Engineer: The target is a UPF0102 protein from Spirochaetota: MNTKQIGDNGENRAVEYLISNGFAIIERNWRTKGGEVDIIAFKNDTIVFVEVKTLPNGTIDMIQRELNYQKRQRIIKTSKRFLLKHRQYSNSYIRFDVIVIDMPGLEPVYHIENAFTE

The starting nanobody is: EVQLVESGGGVVQPGGSLRLSCAASGFTSSNAVMAWYRQAAGIERELIASISSSGVIYYVDSVKGRFTISRDNSENTMYLQMNSLRAEDTGLYYCARIELSRSGPDYWGQGTLVTVSS

The two are predicted to dock like this:
């Protein structure tokens, strides 16, 4: 499996997990000039911006490196632009989640709800 | 308030065994990712074992087959059974609570000293 197939596999598994847990998938790989959000999902009047990290050689300590302050700020900024373009969600609750794929020491698809806030 | 208290360290000969305990208070340890770290003199703390909330276990390669992480949920206590100890296992052993949404360990114990010497 090449690098693109590995990344697509992890994102597809995150989408399957979210759907099986009752989320509707609004958008994937939504991009602006300043950043990208991997998955945008919706459940129970809450819009959830999801970052997916495939870490088959990682340790728990490495999660903080993969979701540093600058990355969090880019996700938040990009999510605000999404909400400006999609006014139907302007009154929804907002949440930022992380899904970790294949990290040793965690379940194969591990969902961190409310991974960060603005 | 969260507290972690390690115990069980001591002096042992090579090939010997020790059982470390980490008594948790202020939270339910089975709802968290819990970990053991080791610090040898002059070196950064190293993750050596962890157990996830659903019981998925990680070991660093240097301790696999010799160390066993476990927990007793009725006592809110995590354990590290250390067998076949070697001189290089000497160091301070810390338990930690891992808060993945806050990028790693958020609480540490005080440490318990393990010395392996002839």
């Amino acid at each position: 499996m090449n690098t693109k197939q590995i990344g697509d596999n992890g994102e597809n598994r995150a989408v399957e997990y979210l759907i099986s847990n009752g989320f509707a998938i609004i958008e994937r790989n939504w991009r602006t000039k300043g950043g990208e959000v991997d998955i945008i999902a919706f459940k129970n009047d809450t819009i959830v911006f999801v970052e997916v990290k495939t870490l088959p050689n990682g340790t728990i300590d490495m999660i903080q490196r993969e979701l540093n302050y600058q990355k969090r700020q880019r996700i938040i900024k990009t999510s605000k632009r999404f909400l400006l373009k999609h006014r139907q969600y302007s009154n929804s609750y907002i949440r930022f989640d992380v899904i970790v794929i294949d990290m040793p020491g965690l379940e194969p698809v591990y969902h961190i709800e409310n991974a960060f806030t603005e | 308030e969260v507290q972690l208290v390690e115990s069980g360290g001591g002096v042992v000969q090579p090939g010997g065994s020790l059982r470390l305990s980490c008594a948790a208070s202020g939270f339910t340890s089975s709802n968290a990712v819990m970990a053991w770290y080791r610090q040898a003199a002059g070196i950064e703390r190293e993750l050596i074992a962890s157990i996830s909330s659903s019981g998925v276990i990680y070991y660093v390669d240097s301790v696999k087959g010799r160390f066993t992480i476990s927990r007793d949920n009725s006592e809110n206590t995590m354990y590290l059974q250390m067998n076949s100890l070697r001189a290089e296992d000497t160091g301070l052993y810390y338990c930690a609570r891992i808060e993945l949404s806050r990028s790693g360990p958020d609480y540490w114990g005080q440490g318990t000293l393990v010395t392996v010497s002839s």

How does it sit?

Analyst: All structures and outcomes here are computed predictions, not measurements. Numbering is sequential along each chain. In CDR3, Ile98 rests on target Ile60, Ser103 on Gln64, and Leu100 on a hydrophobic patch of Ile63, Leu106, Tyr110 and Ile112. In CDR2, Val56 and Tyr58 cover the target's Pro104–Glu107 loop, and Ser54 hydrogen-bonds to Glu107. Framework Tyr37 hydrogen-bonds to target Asp61.

Engineer: What would you expect I57T+E99D+R102G+G104A to do to binding?

Analyst: Probably weaken it greatly. Binder Ile57 and Gly104 only graze target Gly105 and Gln64, and the other two lack steady contacts. The variant has no reliable pose, and the contacts don't explain why.

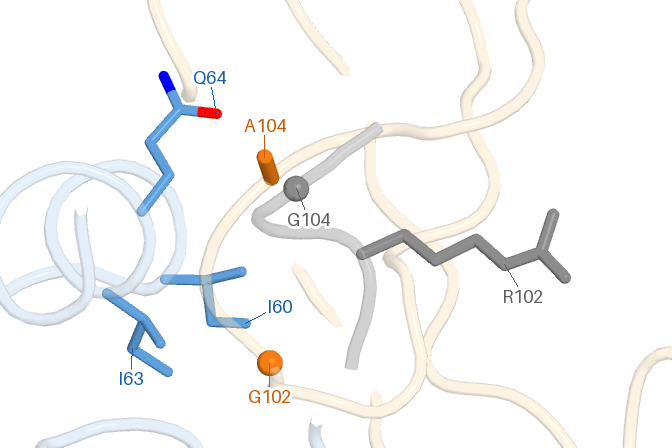
R102G and G104A overlaid on the baseline pose near target Ile60, Ile63 and Gln64, with old side chains gray, new ones orange and target residues blue. Dashes in these pictures mark polar contacts in a single prediction; the description keeps to bonds found in a majority of the models.

Engineer: Is N31S+A32G+S54T+S101R predicted to be the better binder?

Analyst: No, predicted far worse, with no settled placement. It alters Ser54, the partner of target Glu107, and puts bulky arginine beside target Ile112, Asn114 and Ala115. Neither can be separated from the CDR1 mutations.

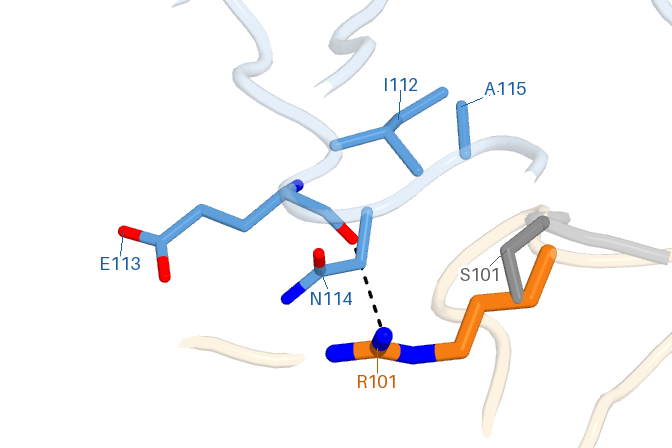
S101R beside target Ile112 through Ala115.

Engineer: True or false: Y58S would cost some binding.

Analyst: True, a large predicted loss. Serine lacks the ring that lies against target Pro104, and aromatic packing on proline may help anchor CDR2.

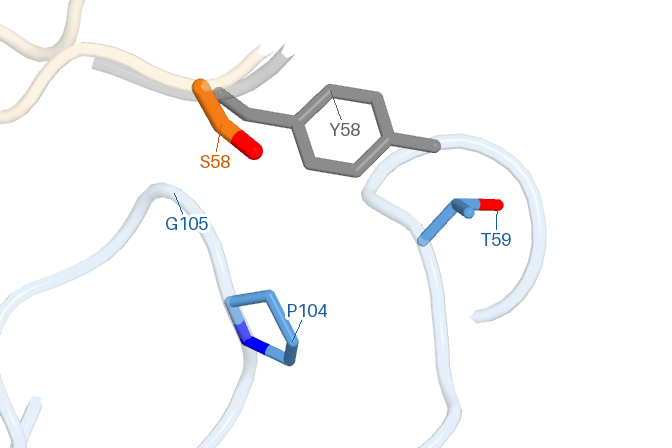
Y58S overlaid on the baseline pose near target Thr59, Pro104 and Gly105.

Engineer: Would S101K count as affinity-maturing?

Analyst: No, it sharply erodes predicted affinity. Binder Ser101 skims target Ile112, Asn114 and Ala115, where a long, charged lysine may not fit.

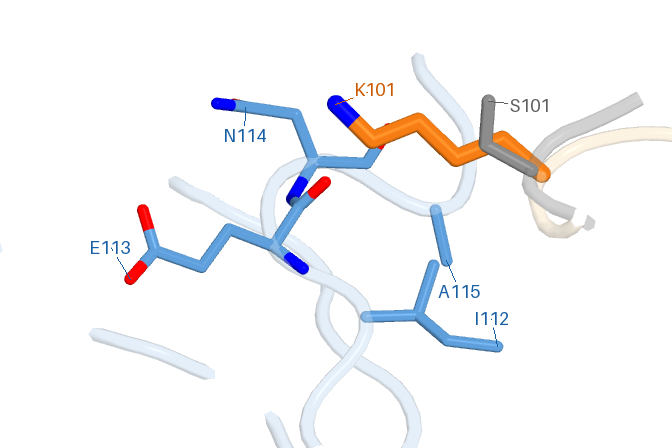
S101K overlaid on the baseline pose near target Ile112 through Ala115.

Engineer: What should V56I do to binding?

Analyst: Probably weaken it. Binder Val56 fits against target Gly105, Leu106 and Glu107. An extra methyl group leaves the modelled pose uncertain, suggesting a snug site.

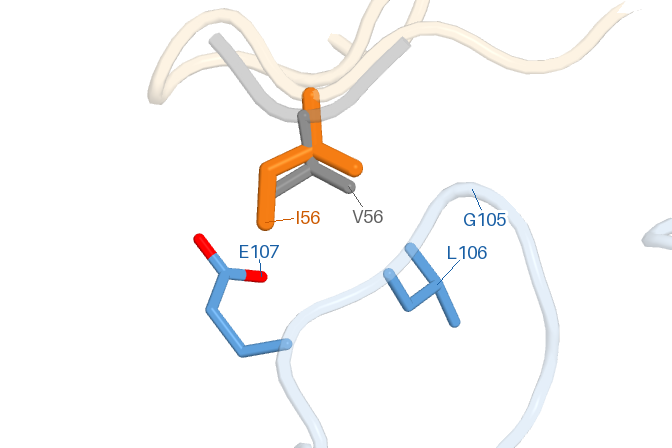
V56I beside target Gly105, Leu106 and Glu107.

Engineer: Is V56Q predicted to bind better?

Analyst: No, predicted worse, without a dependable pose. Polar glutamine and nonpolar isoleucine are both larger than valine, so size may be what matters against this loop.

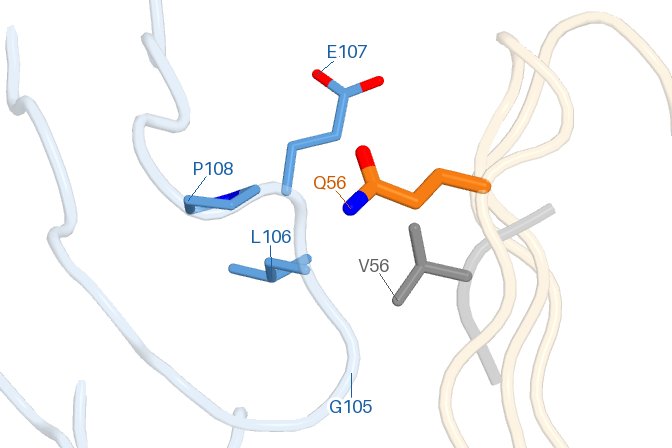
V56Q beside target Gly105 through Pro108.

Engineer: True or false: S52W would cost binding.

Analyst: True, the predicted loss is large. CDR2's Ser52 lightly touches target Gly105 and Glu107, and tryptophan probably crowds that loop.

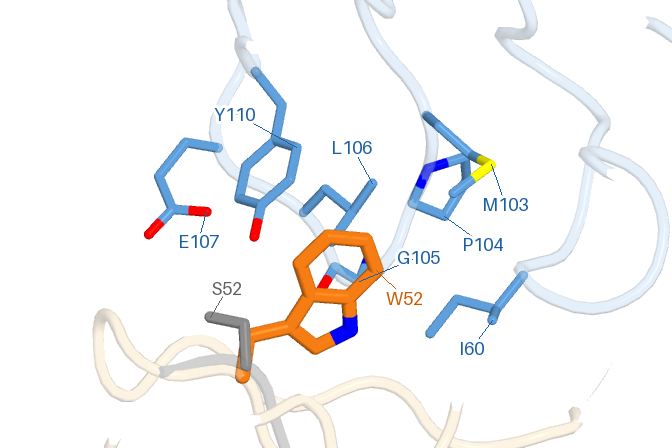
S52W overlaid on the baseline pose near target Gly105, Leu106, Glu107 and Tyr110.

Engineer: Would G104K mature affinity?

Analyst: No, predicted affinity falls steeply. CDR3's Gly104 brushes target Gln64, and lysine may be too long to sit beside that helix.

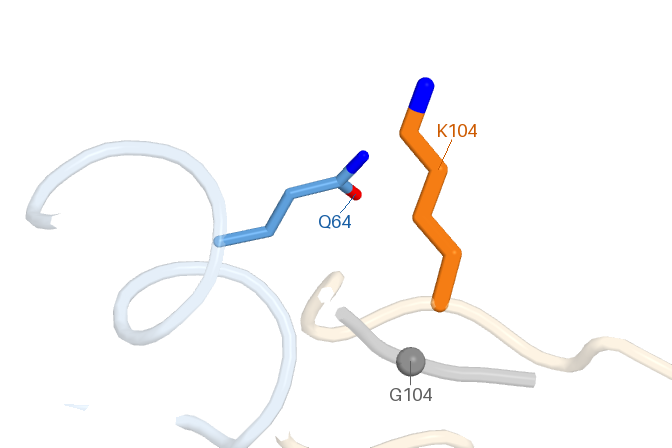
G104K beside target Gln64.

Engineer: What do you expect from A32G+S54T+L100G+S103G?

Analyst: Much weaker predicted binding. The glycines strip Leu100's side chain from the target's hydrophobic patch and Ser103's from Gln64. Losing leucine is a plausible cause, but it isn't isolated.

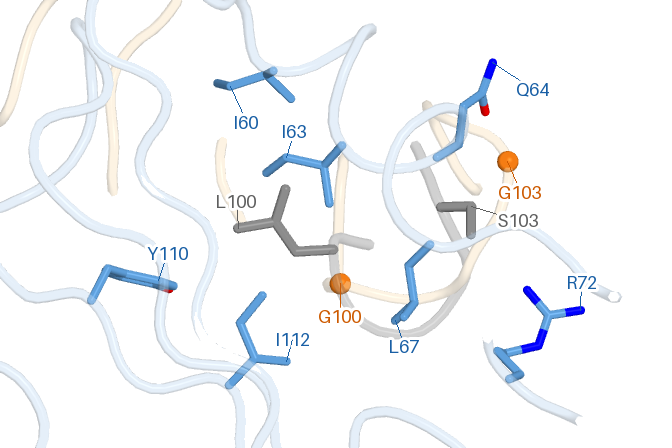
L100G and S103G overlaid on the baseline pose near target Ile63, Gln64, Tyr110 and Ile112.

Engineer: Is G104R predicted to be the better binder?

Analyst: No, predicted far worse. Like lysine, arginine brings length and positive charge beside target Gln64, and either could be responsible.

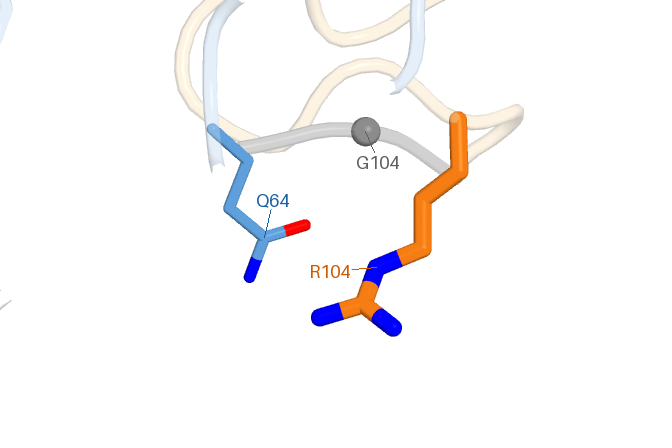
G104R beside target Gln64.

Engineer: True or false: P105Y would cost binding.

Analyst: True, predicted binding drops. Binder Pro105 only just reaches target Asp61. Tyrosine adds bulk and removes proline's backbone restraint, which may unsettle CDR3.

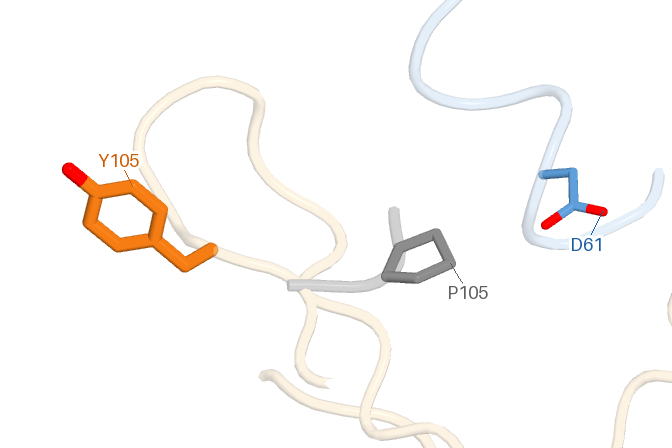
P105Y overlaid on the baseline pose near target Asp61.

Engineer: Would S101D be affinity-maturing?

Analyst: No, it greatly erodes predicted affinity. Both charges fare badly near target Ile112, Asn114 and Ala115, suggesting a preference for something small and neutral. No variant so far docks convincingly, so the starting design remains the baseline.

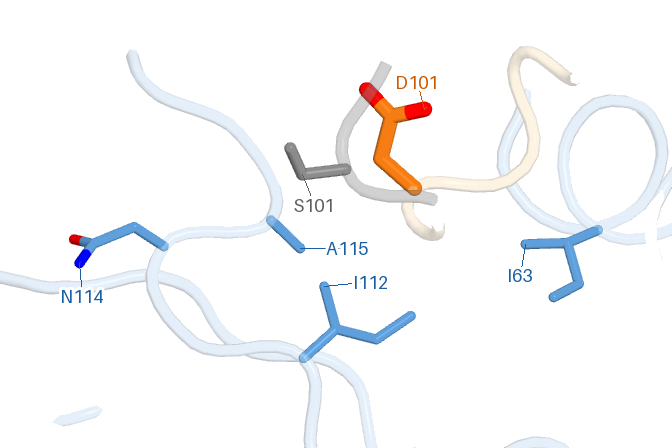
S101D overlaid on the baseline pose near target Ile63, Ile112, Asn114 and Ala115.

Engineer: What would I98V do to binding?

Analyst: It is predicted to strengthen it, and becomes the baseline. Valine keeps isoleucine's contact with target Ile60, while framework Leu47 now meets target Thr59 and Ile60, and binder Tyr58 reaches Thr59. The shorter side chain may let the nanobody settle closer.

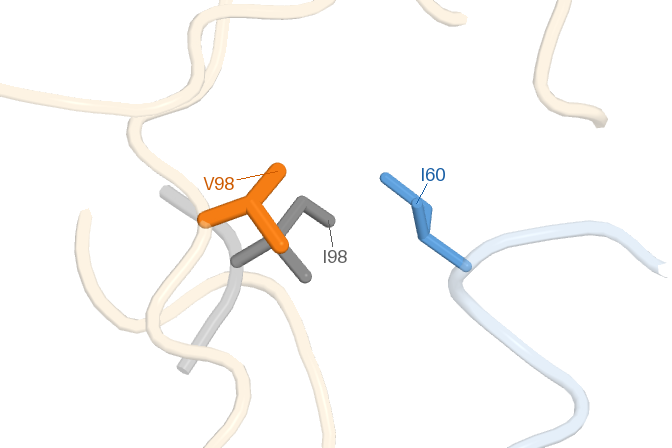
I98V beside target Ile60.

Engineer: Is adding D106Y predicted to give a better binder?

Analyst: Yes, predicted far better, so it is kept. Binder Asp106 has no steady contact, whereas tyrosine hydrogen-bonds to target Asp61; removing a negative charge near that acid may also help. Binder Ser52 and Ser54's backbone gain hydrogen bonds to target Glu107, as does Glu99's backbone to target Gln64, though Leu100 loses a contact with target Ile60.

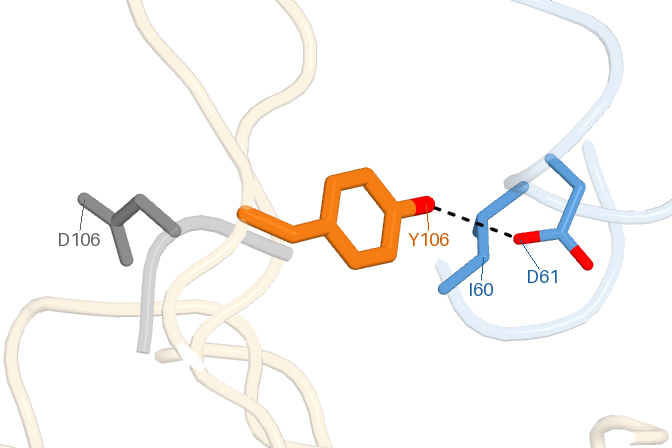
D106Y beside target Ile60 and Asp61.

Engineer: True or false: R102E would cost binding.

Analyst: True, predicted binding drops. In this baseline, binder Arg102 lies against target Gln64, Leu67, Phe116 and the like-charged Arg72. Glutamate forms a salt bridge with Arg72 and keeps the backbone bond to target Ala115, but loses Gln64 and Leu67. That packing may outweigh the charge pairing.

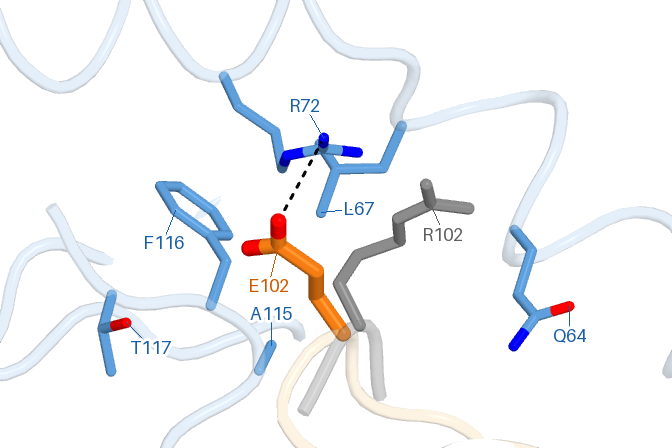
R102E among target Gln64, Leu67, Arg72, Ala115 and Phe116.

Engineer: Would S29F+V33I+G104A+P105K mature affinity?

Analyst: Yes, predicted affinity rises, and all four join the baseline. Glancing contacts become packing, for CDR1's Ile33 on target Leu106 and Tyr110 and for Ala104 on target Gln64. Positions 29 and 105 still lack steady contacts. Binder Arg102 and Ser103 gain backbone bonds to target Asn114 and Ala115, while Leu47 leaves target Ile60 and Ser54 loses some hold on Glu107. Better filling may explain the gain, but no single mutation can be credited.

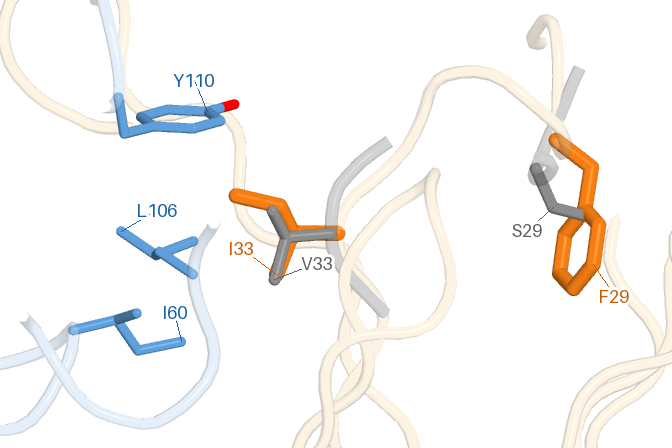
V33I and S29F, with target Ile60, Leu106 and Tyr110.

Engineer: What would you expect from S52T+V56R+I57T+R102F?

Analyst: Much weaker predicted binding. Thr52 trades serine's hydrogen bond to target Glu107 for contact with Leu106. Arg56 bonds to Leu106's backbone but leaves target Gly105. Phe102 packs broadly, yet the backbone bonds from binder 102 to target Asn114 and from 103 to Ala115 disappear, along with some framework packing. The new contacts apparently don't compensate.

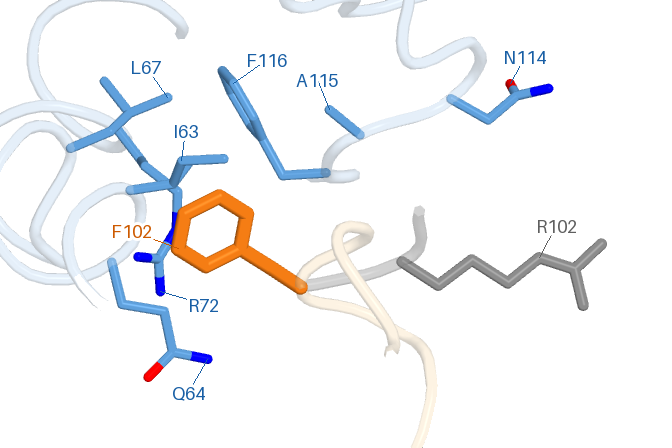
R102F among target Gln64, Leu67, Arg72, Asn114, Ala115 and Phe116.

Engineer: Is S103G predicted to be the better binder?

Analyst: No, predicted comparable, so the baseline keeps serine. Glycine preserves the backbone bond to target Ala115, and binder Ser101 gains a hydrogen bond to target Glu113's backbone. The side chain at 103 seems dispensable here.

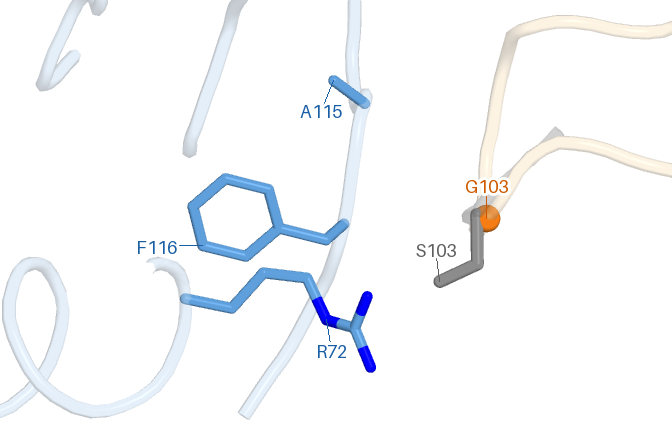
S103G near target Arg72, Ala115 and Phe116.

Engineer: Which design is best overall?

Analyst: The one carrying S29F+V33I+I98V+G104A+P105K+D106Y, with a confidently modelled interface and far better predicted binding than the start: EVQLVESGGGVVQPGGSLRLSCAASGFTFSNAIMAWYRQAAGIERELIASISSSGVIYYVDSVKGRFTISRDNSENTMYLQMNSLRAEDTGLYYCARVELSRSAKYYWGQGTLVTVSS

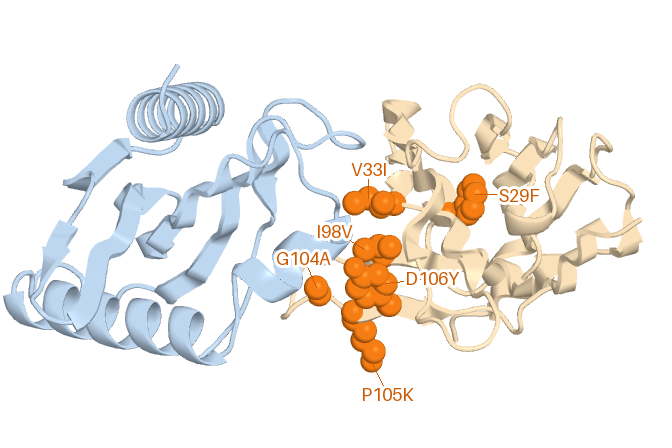
The final complex, with the target pale blue, the binder pale orange and the mutated side chains as orange spheres.

Engineer: What does this target want from a binder?

Analyst: The predictions favor closely fitted hydrophobic side chains: binder Val98 on target Ile60, Leu100 on Ile63, Tyr110 and Ile112, and Ile33 on Leu106 and Tyr110. They favor hydroxyl groups at the target's acids, with Tyr37 and Tyr106 on Asp61, and Ser52 and Ser54 on Glu107. Compact Val56 and aromatic Tyr58 cover the target's Pro104–Glu107 loop, while the backbone of binder 102 and 103 pairs with target Asn114 and Ala115. Val98 and Tyr106 are the individually supported gains.

The predictions disfavor extra bulk at binder 52 and 56, losing the ring at 58, charge at 101, long basic residues at 104 and tyrosine at 105. At 102 they prefer arginine to glutamate, despite the salt bridge glutamate offers.